# Edits to a minibinder against bacterial L-fuco-beta-pyranose dehydrogenase

The target is L-fuco-beta-pyranose dehydrogenase from bacteria.

Target sequence: MLSGKSVLITGAGSGIGRALTLALAQEEASLHLVGRNEAALAELARRARSWGAEARTYTLELTDDGAVRAFAGAFSVPLDILVHSAGMVALGTVKDADIDDFDAQYRLNVRAPYLLTQLFLGRLEQVKGQVVFLNSGAGLTARANWSAYAASKHALKAVADSLRDELRGTGVRVLSVYPGRTASPMQASVHKQEGKPYDPAKFVQPEDVAATIVSALSLPPTAEVTDVSVRPPG

Starting binder sequence: SEEEWDEAVSEFFDDMYEIFSEFFDDDLGFIKEDDGEEVIFHFYAGGENTKRTIKRGEDLELLDEIKNTFLDKLNEYLQ

Here is the predicted structure of the unmutated complex.
Amino acid sequence: MLSGKSVLITGAGSGIGRALTLALAQEEASLHLVGRNEAALAELARRARSWGAEARTYTLELTDDGAVRAFAGAFSVPLDILVHSAGMVALGTVKDADIDDFDAQYRLNVRAPYLLTQLFLGRLEQVKGQVVFLNSGAGLTARANWSAYAASKHALKAVADSLRDELRGTGVRVLSVYPGRTASPMQASVHKQEGKPYDPAKFVQPEDVAATIVSALSLPPTAEVTDVSVRPPG
Amino acid sequence: SEEEWDEAVSEFFDDMYEIFSEFFDDDLGFIKEDDGEEVIFHFYAGGENTKRTIKRGEDLELLDEIKNTFLDKLNEYLQ
Repeated sequence: MLSGKSVLITGAGSGIGRALTLALAQEEASLHLVGRNEAALAELARRARSWGAEARTYTLELTDDGAVRAFAGAFSVPLDILVHSAGMVALGTVKDADIDDFDAQYRLNVRAPYLLTQLFLGRLEQVKGQVVFLNSGAGLTARANWSAYAASKHALKAVADSLRDELRGTGVRVLSVYPGRTASPMQASVHKQEGKPYDPAKFVQPEDVAATIVSALSLPPTAEVTDVSVRPPG
Repeated sequence: SEEEWDEAVSEFFDDMYEIFSEFFDDDLGFIKEDDGEEVIFHFYAGGENTKRTIKRGEDLELLDEIKNTFLDKLNEYLQ
């Protein structure tokens, strides 16, 4: 039961973050939506409110530490669920990839969720809350052209696993989600980088990932889903 | 119109963010919060949070006062 739960979602304006927000709005959660795209966040919040959910938006760049600290200071209510769904992908071979893209992926995909979790962990402990890390199949295996992205997602897995172990006995639960290729702006970007046409109907739908996450979050405190993979069949 | 108001507030945030971002470090941050009824700007500088609010539909001239407040805080921080 998620009604009235305070949920913070990064990367809320698009992709899985957007789909999860809409699914939680139908559960009447209290939503805190973080991202850079003001128009997308505003449209999403308006839709969530039309379904009876409370929604607030926070416009900030997650890789700006001062902005993240300002955000943590502005956040004055209990936090039940923290969802890390912001991320980026930049493809390239080890030989030819832009090293700045390596740094950017590490900063957004690993460092930003690390710092944000650090700032909110005390609040999550107070309510025996939950943390969700949107990872990727690239966090479990690495393919040619994906080395920097896969490195960041493997690192995120390590962070999530370590955090879960540290939280043993506290009642705080940690979920890692490993979607395959999912219909989203990120996947459109991947196709452009690969030089391939993009057909969103052929991929995991973000609503299906969101439904899986909601199901996991809705379990009683006696159960913890630690890892879930969602990929196209066959 | 409602759309014009929202766009003006968004442009204000973007303009101020651009100014502040040239000076960002661990102790300087600027964010925008929107609860559907109010827009709240948070400026964090040197351990101090400064908060200014504009109610949805309120006269946009208030943004000039908000700008001056935050520029004063930036100047105090940069000192």

Each reported effect rests on a model's assessment of a predicted interface, so structures and outcomes alike are computed, not measured.

## The second strand and first helix

The predicted result of His42Tyr, in the binder's second strand, is an improvement. Both rings rest against target Ala74, and the backbone of binder Asp26 gains a hydrogen bond to target Arg69. The larger tyrosine may cover the alanine's methyl group more fully. The edit is carried forward.

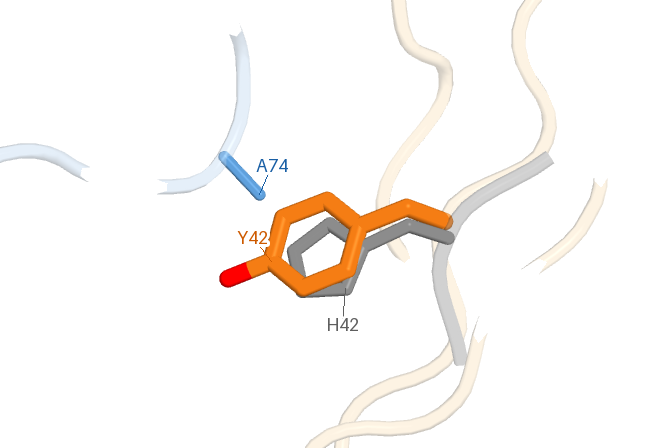
His42Tyr beside target Ala74, with the old side chain in gray, the new one in orange and the target in blue. Here and below, any dashes link polar atoms that lie close in one sampled model; the text follows the consensus of the predictions, so the two can differ.

Phe13Leu, in the first helix, sharply lowers predicted affinity relative to the best design so far. Leucine still meets target Thr59, but binder Tyr17 and Phe24 both lose their contacts with target Asp64. Binder Asp14 also parts from target Glu38, while binder Asp26 presses against the like-charged target Asp65. These scattered changes suggest that the aromatic ring helps seat the helix, and Phe13 stays.

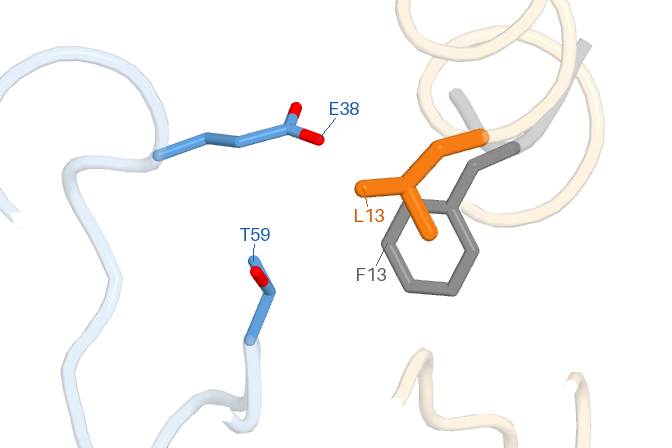
Phe13Leu with target Glu38 and Thr59.

## The sheet and its adjoining loops

When Leu28Gln is introduced into the first strand, modelled binding is weakened. Leucine only grazes target Asp64 and Gly66, and glutamine only grazes Gly66 and Ala67. Packing is lost elsewhere, between binder Phe24 and target Asp64 and between binder Ile31 and target Leu60. Leucine is retained, and may act by supporting its nonpolar neighbors.

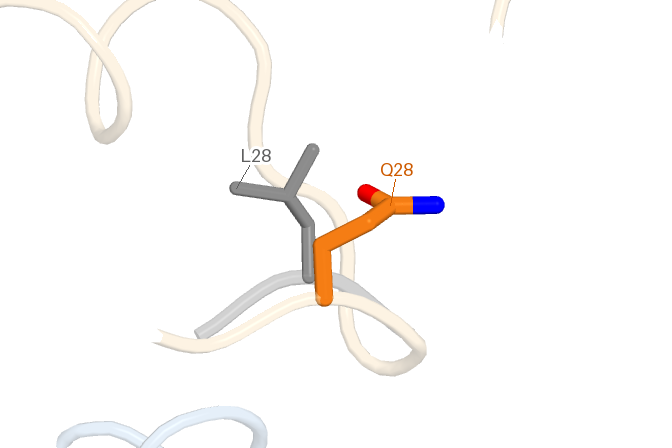
Leu28Gln, with no target residue near enough to be drawn.

For Glu33Phe, also in the first strand, the prediction is a large setback. Glutamate forms a salt bridge with target Arg56 and lies against Tyr58, whereas the variant cannot be placed on the target with confidence. Loss of the charge pair is a plausible cause, and the edit is dropped.

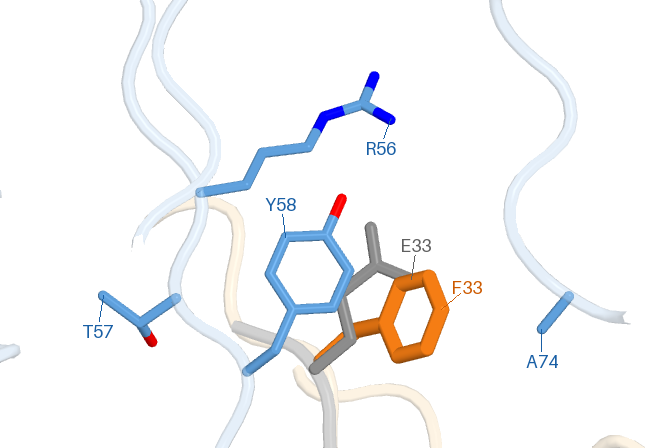
Glu33Phe with target Arg56, Thr57, Tyr58 and Ala74.

In the second strand, Tyr44Gln greatly reduces computed affinity. Tyrosine lies across Arg69 and Ala70 on a target helix, and with glutamine no reliable binding arrangement emerges. A flexible amide probably cannot replace the ring's broad surface, so Tyr44 is kept.

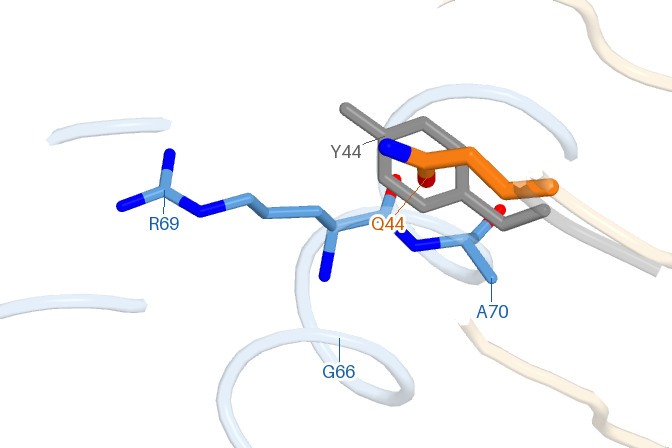
Tyr44Gln laid onto the earlier design's pose, with target Gly66, Arg69 and Ala70.

With Asp34Gly in the first strand, binding is expected to be much weaker. Asp34 makes a main-chain hydrogen bond with the backbone of target Thr57, while the variant's placement is uncertain. Glycine could form the same bond in principle, but its flexibility may loosen the strand pairing. The edit is discarded.

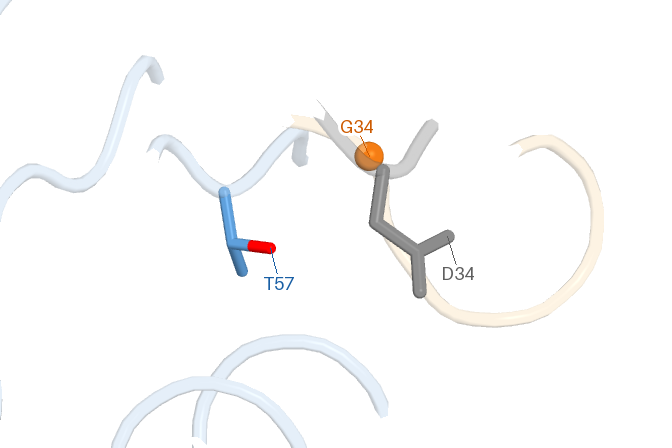
Asp34Gly superimposed on the earlier design's pose, with target Thr57.

The computed outcome of Glu33Ile, in the first strand, is a large setback. Isoleucine preserves the packing against target Tyr58 but cannot form the salt bridge to Arg56. Since even a residue well suited to strands fares poorly, the charge appears to be what both edits at this position lack. Glu33 remains.

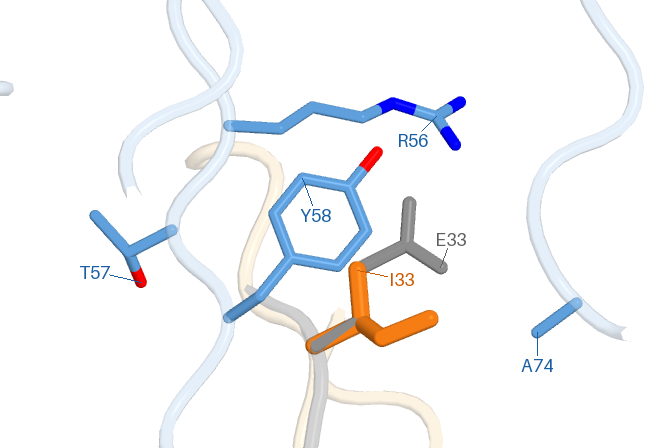
Glu33Ile with target Arg56, Thr57, Tyr58 and Ala74.

Asp35Glu, in the loop after the first strand, lowers predicted affinity substantially. Aspartate sits against target Arg56, and the glutamate variant yields no dependable model of the complex. The charge is unchanged, so the extra methylene may suit the loop's geometry poorly. The edit is not adopted.

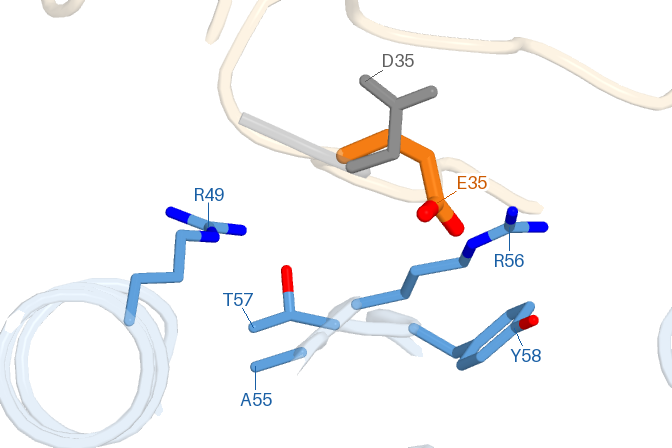
Asp35Glu laid onto the earlier design's pose, with target Arg49, Ala55, Arg56, Thr57 and Tyr58.

When Leu28Ser enters the first strand of the best design so far, predicted binding weakens. Serine, like leucine, makes only glancing contact with target Asp64 and Gly66, and it also brushes Ala67. Binder Phe24 again loses its packing against target Asp64. Both polar replacements fit a supporting role for the hydrophobic leucine, which stays.

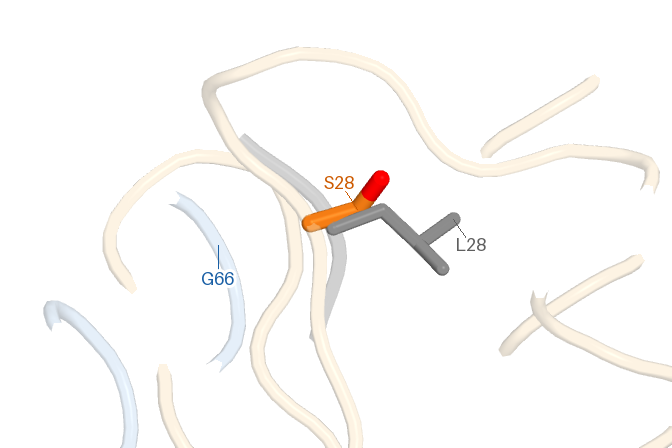
Leu28Ser with target Gly66.

For Asn49Asp, in the third strand, the modelled result is a major setback. Asparagine hydrogen-bonds to the backbone of target Ala70, presumably as a donor to its carbonyl. Aspartate has a similar shape but cannot donate that bond, a likely explanation even though the variant's position is unresolved. Asn49 is retained.

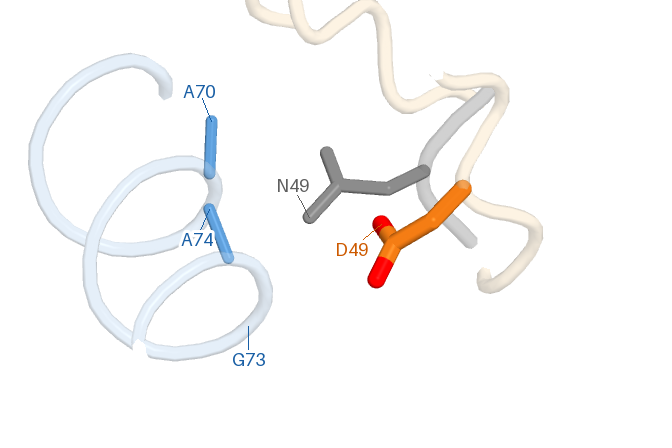
Asn49Asp superimposed on the earlier design's pose, with target Ala70, Gly73 and Ala74.

Asp25Leu, in the loop before the first strand, leaves predicted affinity about the same. Aspartate just reaches target Gly66, and leucine finds no consistent partner. Binder Asp26 trades its backbone hydrogen bond to target Arg69 for one to the backbone of Gly66. Binder Phe24 also leaves target Asp64, suggesting that this loss alone does not explain the Leu28 results. The best design so far is unchanged.

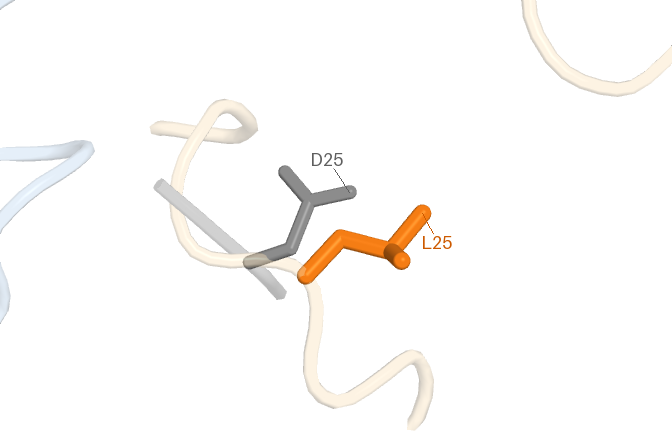
Asp25Leu, with no target residue close enough to appear.

When Gly36Gln is placed in the loop after the first strand, computed binding is greatly weakened. Glycine scarcely reaches target Arg49, whereas glutamine both hydrogen-bonds to it and lies against it. These added contacts do not explain the result, though the loop may need a backbone conformation that favors glycine. Gly36 is kept.

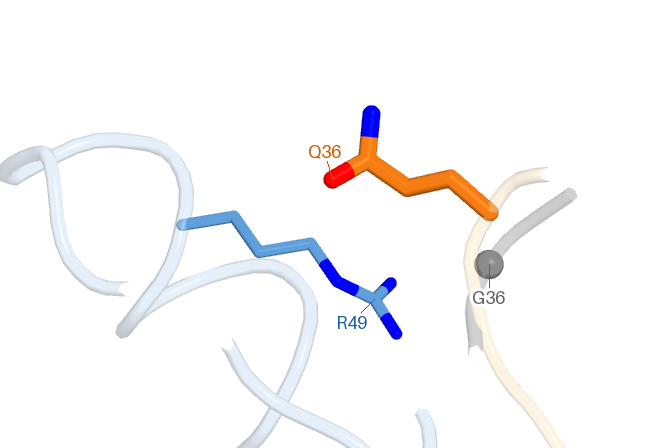
Gly36Gln with target Arg49.

## The first helix and the sheet's nonpolar face

The predicted result of Asp14Pro, in the first helix, is a setback. Aspartate lies close to the like-charged target Glu38, which proline only skims. Although that repulsion is removed, binder Ser10 loses its hydrogen bond to the same glutamate, possibly because proline distorts the helix. The edit is dropped.

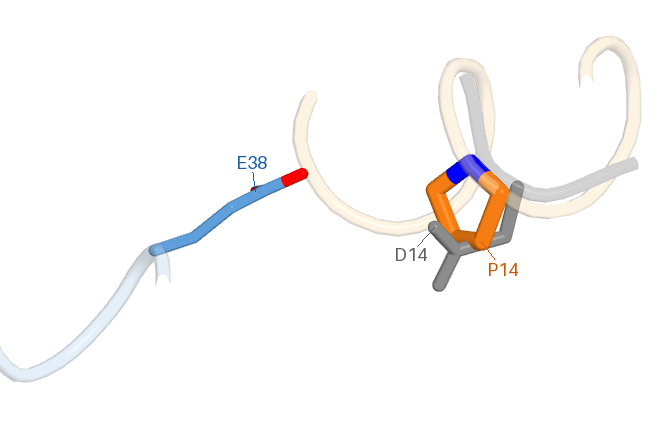
Asp14Pro with target Glu38.

Tyr42Glu, in the second strand, cuts modelled affinity sharply. Tyrosine covers target Ala74, while the glutamate variant has no trustworthy placement. A carboxylate is probably a poor match for a nonpolar spot that accepts either a histidine or a tyrosine ring. Tyr42 stays.

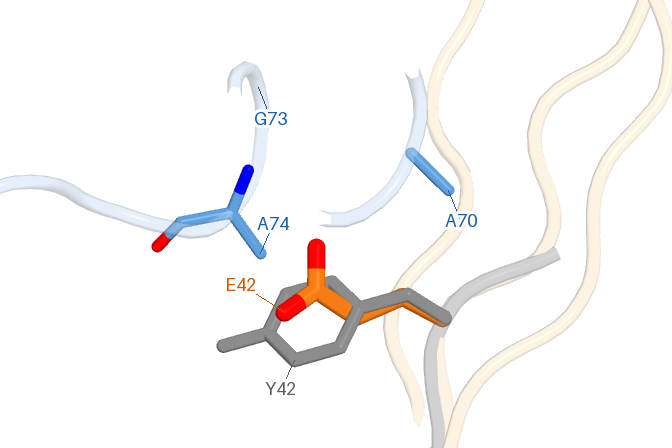
Tyr42Glu laid onto the earlier design's pose, with target Ala70, Gly73 and Ala74.

With Ile31Tyr in the first strand, binding is predicted to be far weaker. Isoleucine fits against a hydrophobic patch formed by target Leu60, Ala67, Ala70 and Phe71. Tyrosine keeps these partners except Ala67, and binder Asp26 and Tyr44 lose their contacts with target Arg69. Accommodating the hydroxyl-tipped ring may displace neighboring parts of the binder. The edit is discarded.

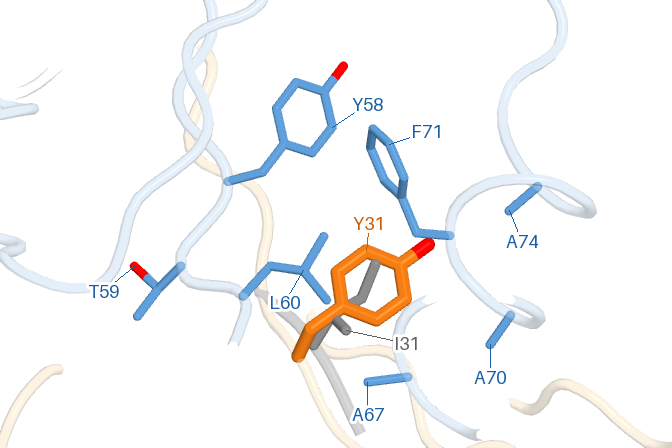
Ile31Tyr with target residues including Leu60, Ala67, Ala70 and Phe71.

For Asp14His, in the first helix, the computed outcome is an improvement. In place of a like-charge encounter with target Glu38, histidine hydrogen-bonds to that residue and rests against it, and binder Lys32 gains packing there too. Unlike proline, histidine probably relieves the repulsion while preserving the helix. The edit is carried forward alongside His42Tyr.

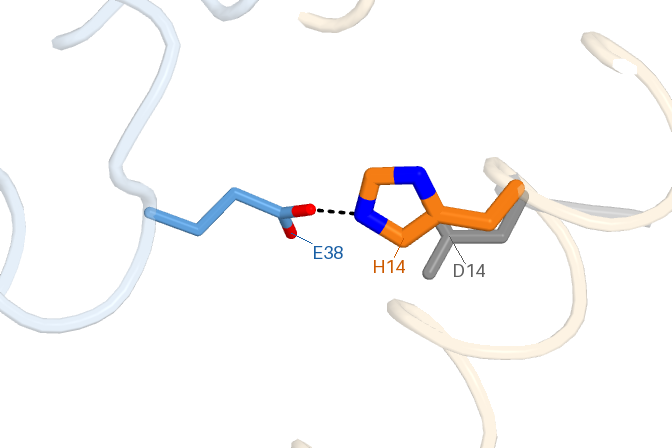
Asp14His with target Glu38.

Ile31Phe, in the first strand, keeps predicted affinity essentially level with the best design so far. Phenylalanine retains target Leu60, Ala70 and Phe71 but loses Ala67, while binder Lys32 gains a hydrogen bond to target Thr59. The contrast with tyrosine points to the hydroxyl as the liability, although only the phenylalanine variant also carries His14. Ile31 is retained.

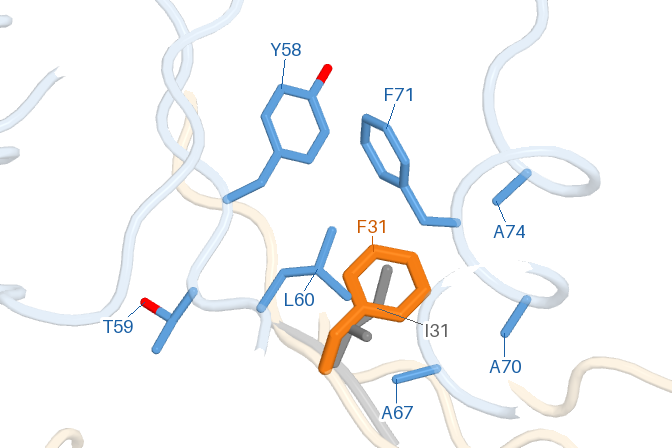
Ile31Phe with target residues including Leu60, Ala67, Ala70 and Phe71.

## The whole interface

The best design overall combines His42Tyr and Asp14His. It is predicted to bind far better than the starting design, and its interface is modelled with confidence.

Final binder sequence: SEEEWDEAVSEFFHDMYEIFSEFFDDDLGFIKEDDGEEVIFYFYAGGENTKRTIKRGEDLELLDEIKNTFLDKLNEYLQ

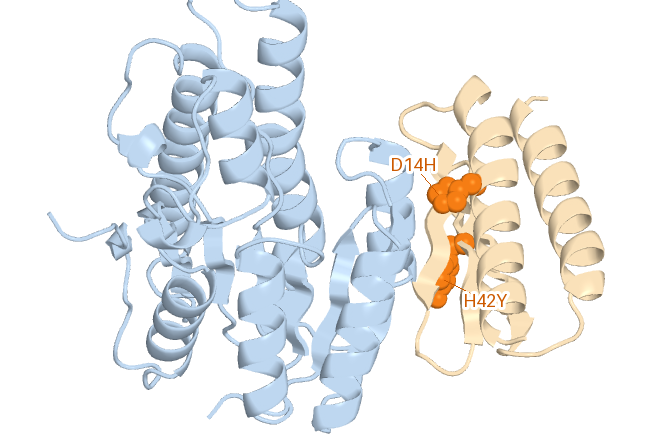
The final complex, with the target in pale blue, the binder in pale orange and the side chains from Asp14His and His42Tyr as orange spheres.

The predictions favor a binder strand that pairs with the target's, joining the backbones of binder Lys32 and Asp34 to target Thr59 and Thr57. Around it they favor complementary polar groups: binder Glu33 and the short Asp35 at target Arg56, His14 alongside Ser10 and Lys32 at target Glu38, and a hydrogen-bond donor at position 49 for the backbone of target Ala70.

For packing, they favor isoleucine or phenylalanine at binder position 31 against the target's hydrophobic patch. Aromatic rings are preferred at binder positions 13, 42 and 44, over target Thr59, Ala74 and the Arg69–Ala70 pair, respectively.

They disfavor hydrophobic replacements for binder Glu33, acidic side chains at 14, 42 and 49, polar ones at 28, and tyrosine at 31. They also weigh against edits likely to disturb the binder's backbone, namely proline at 14, glycine at 34 and glutamine in place of Gly36, even when the new side chain adds contacts.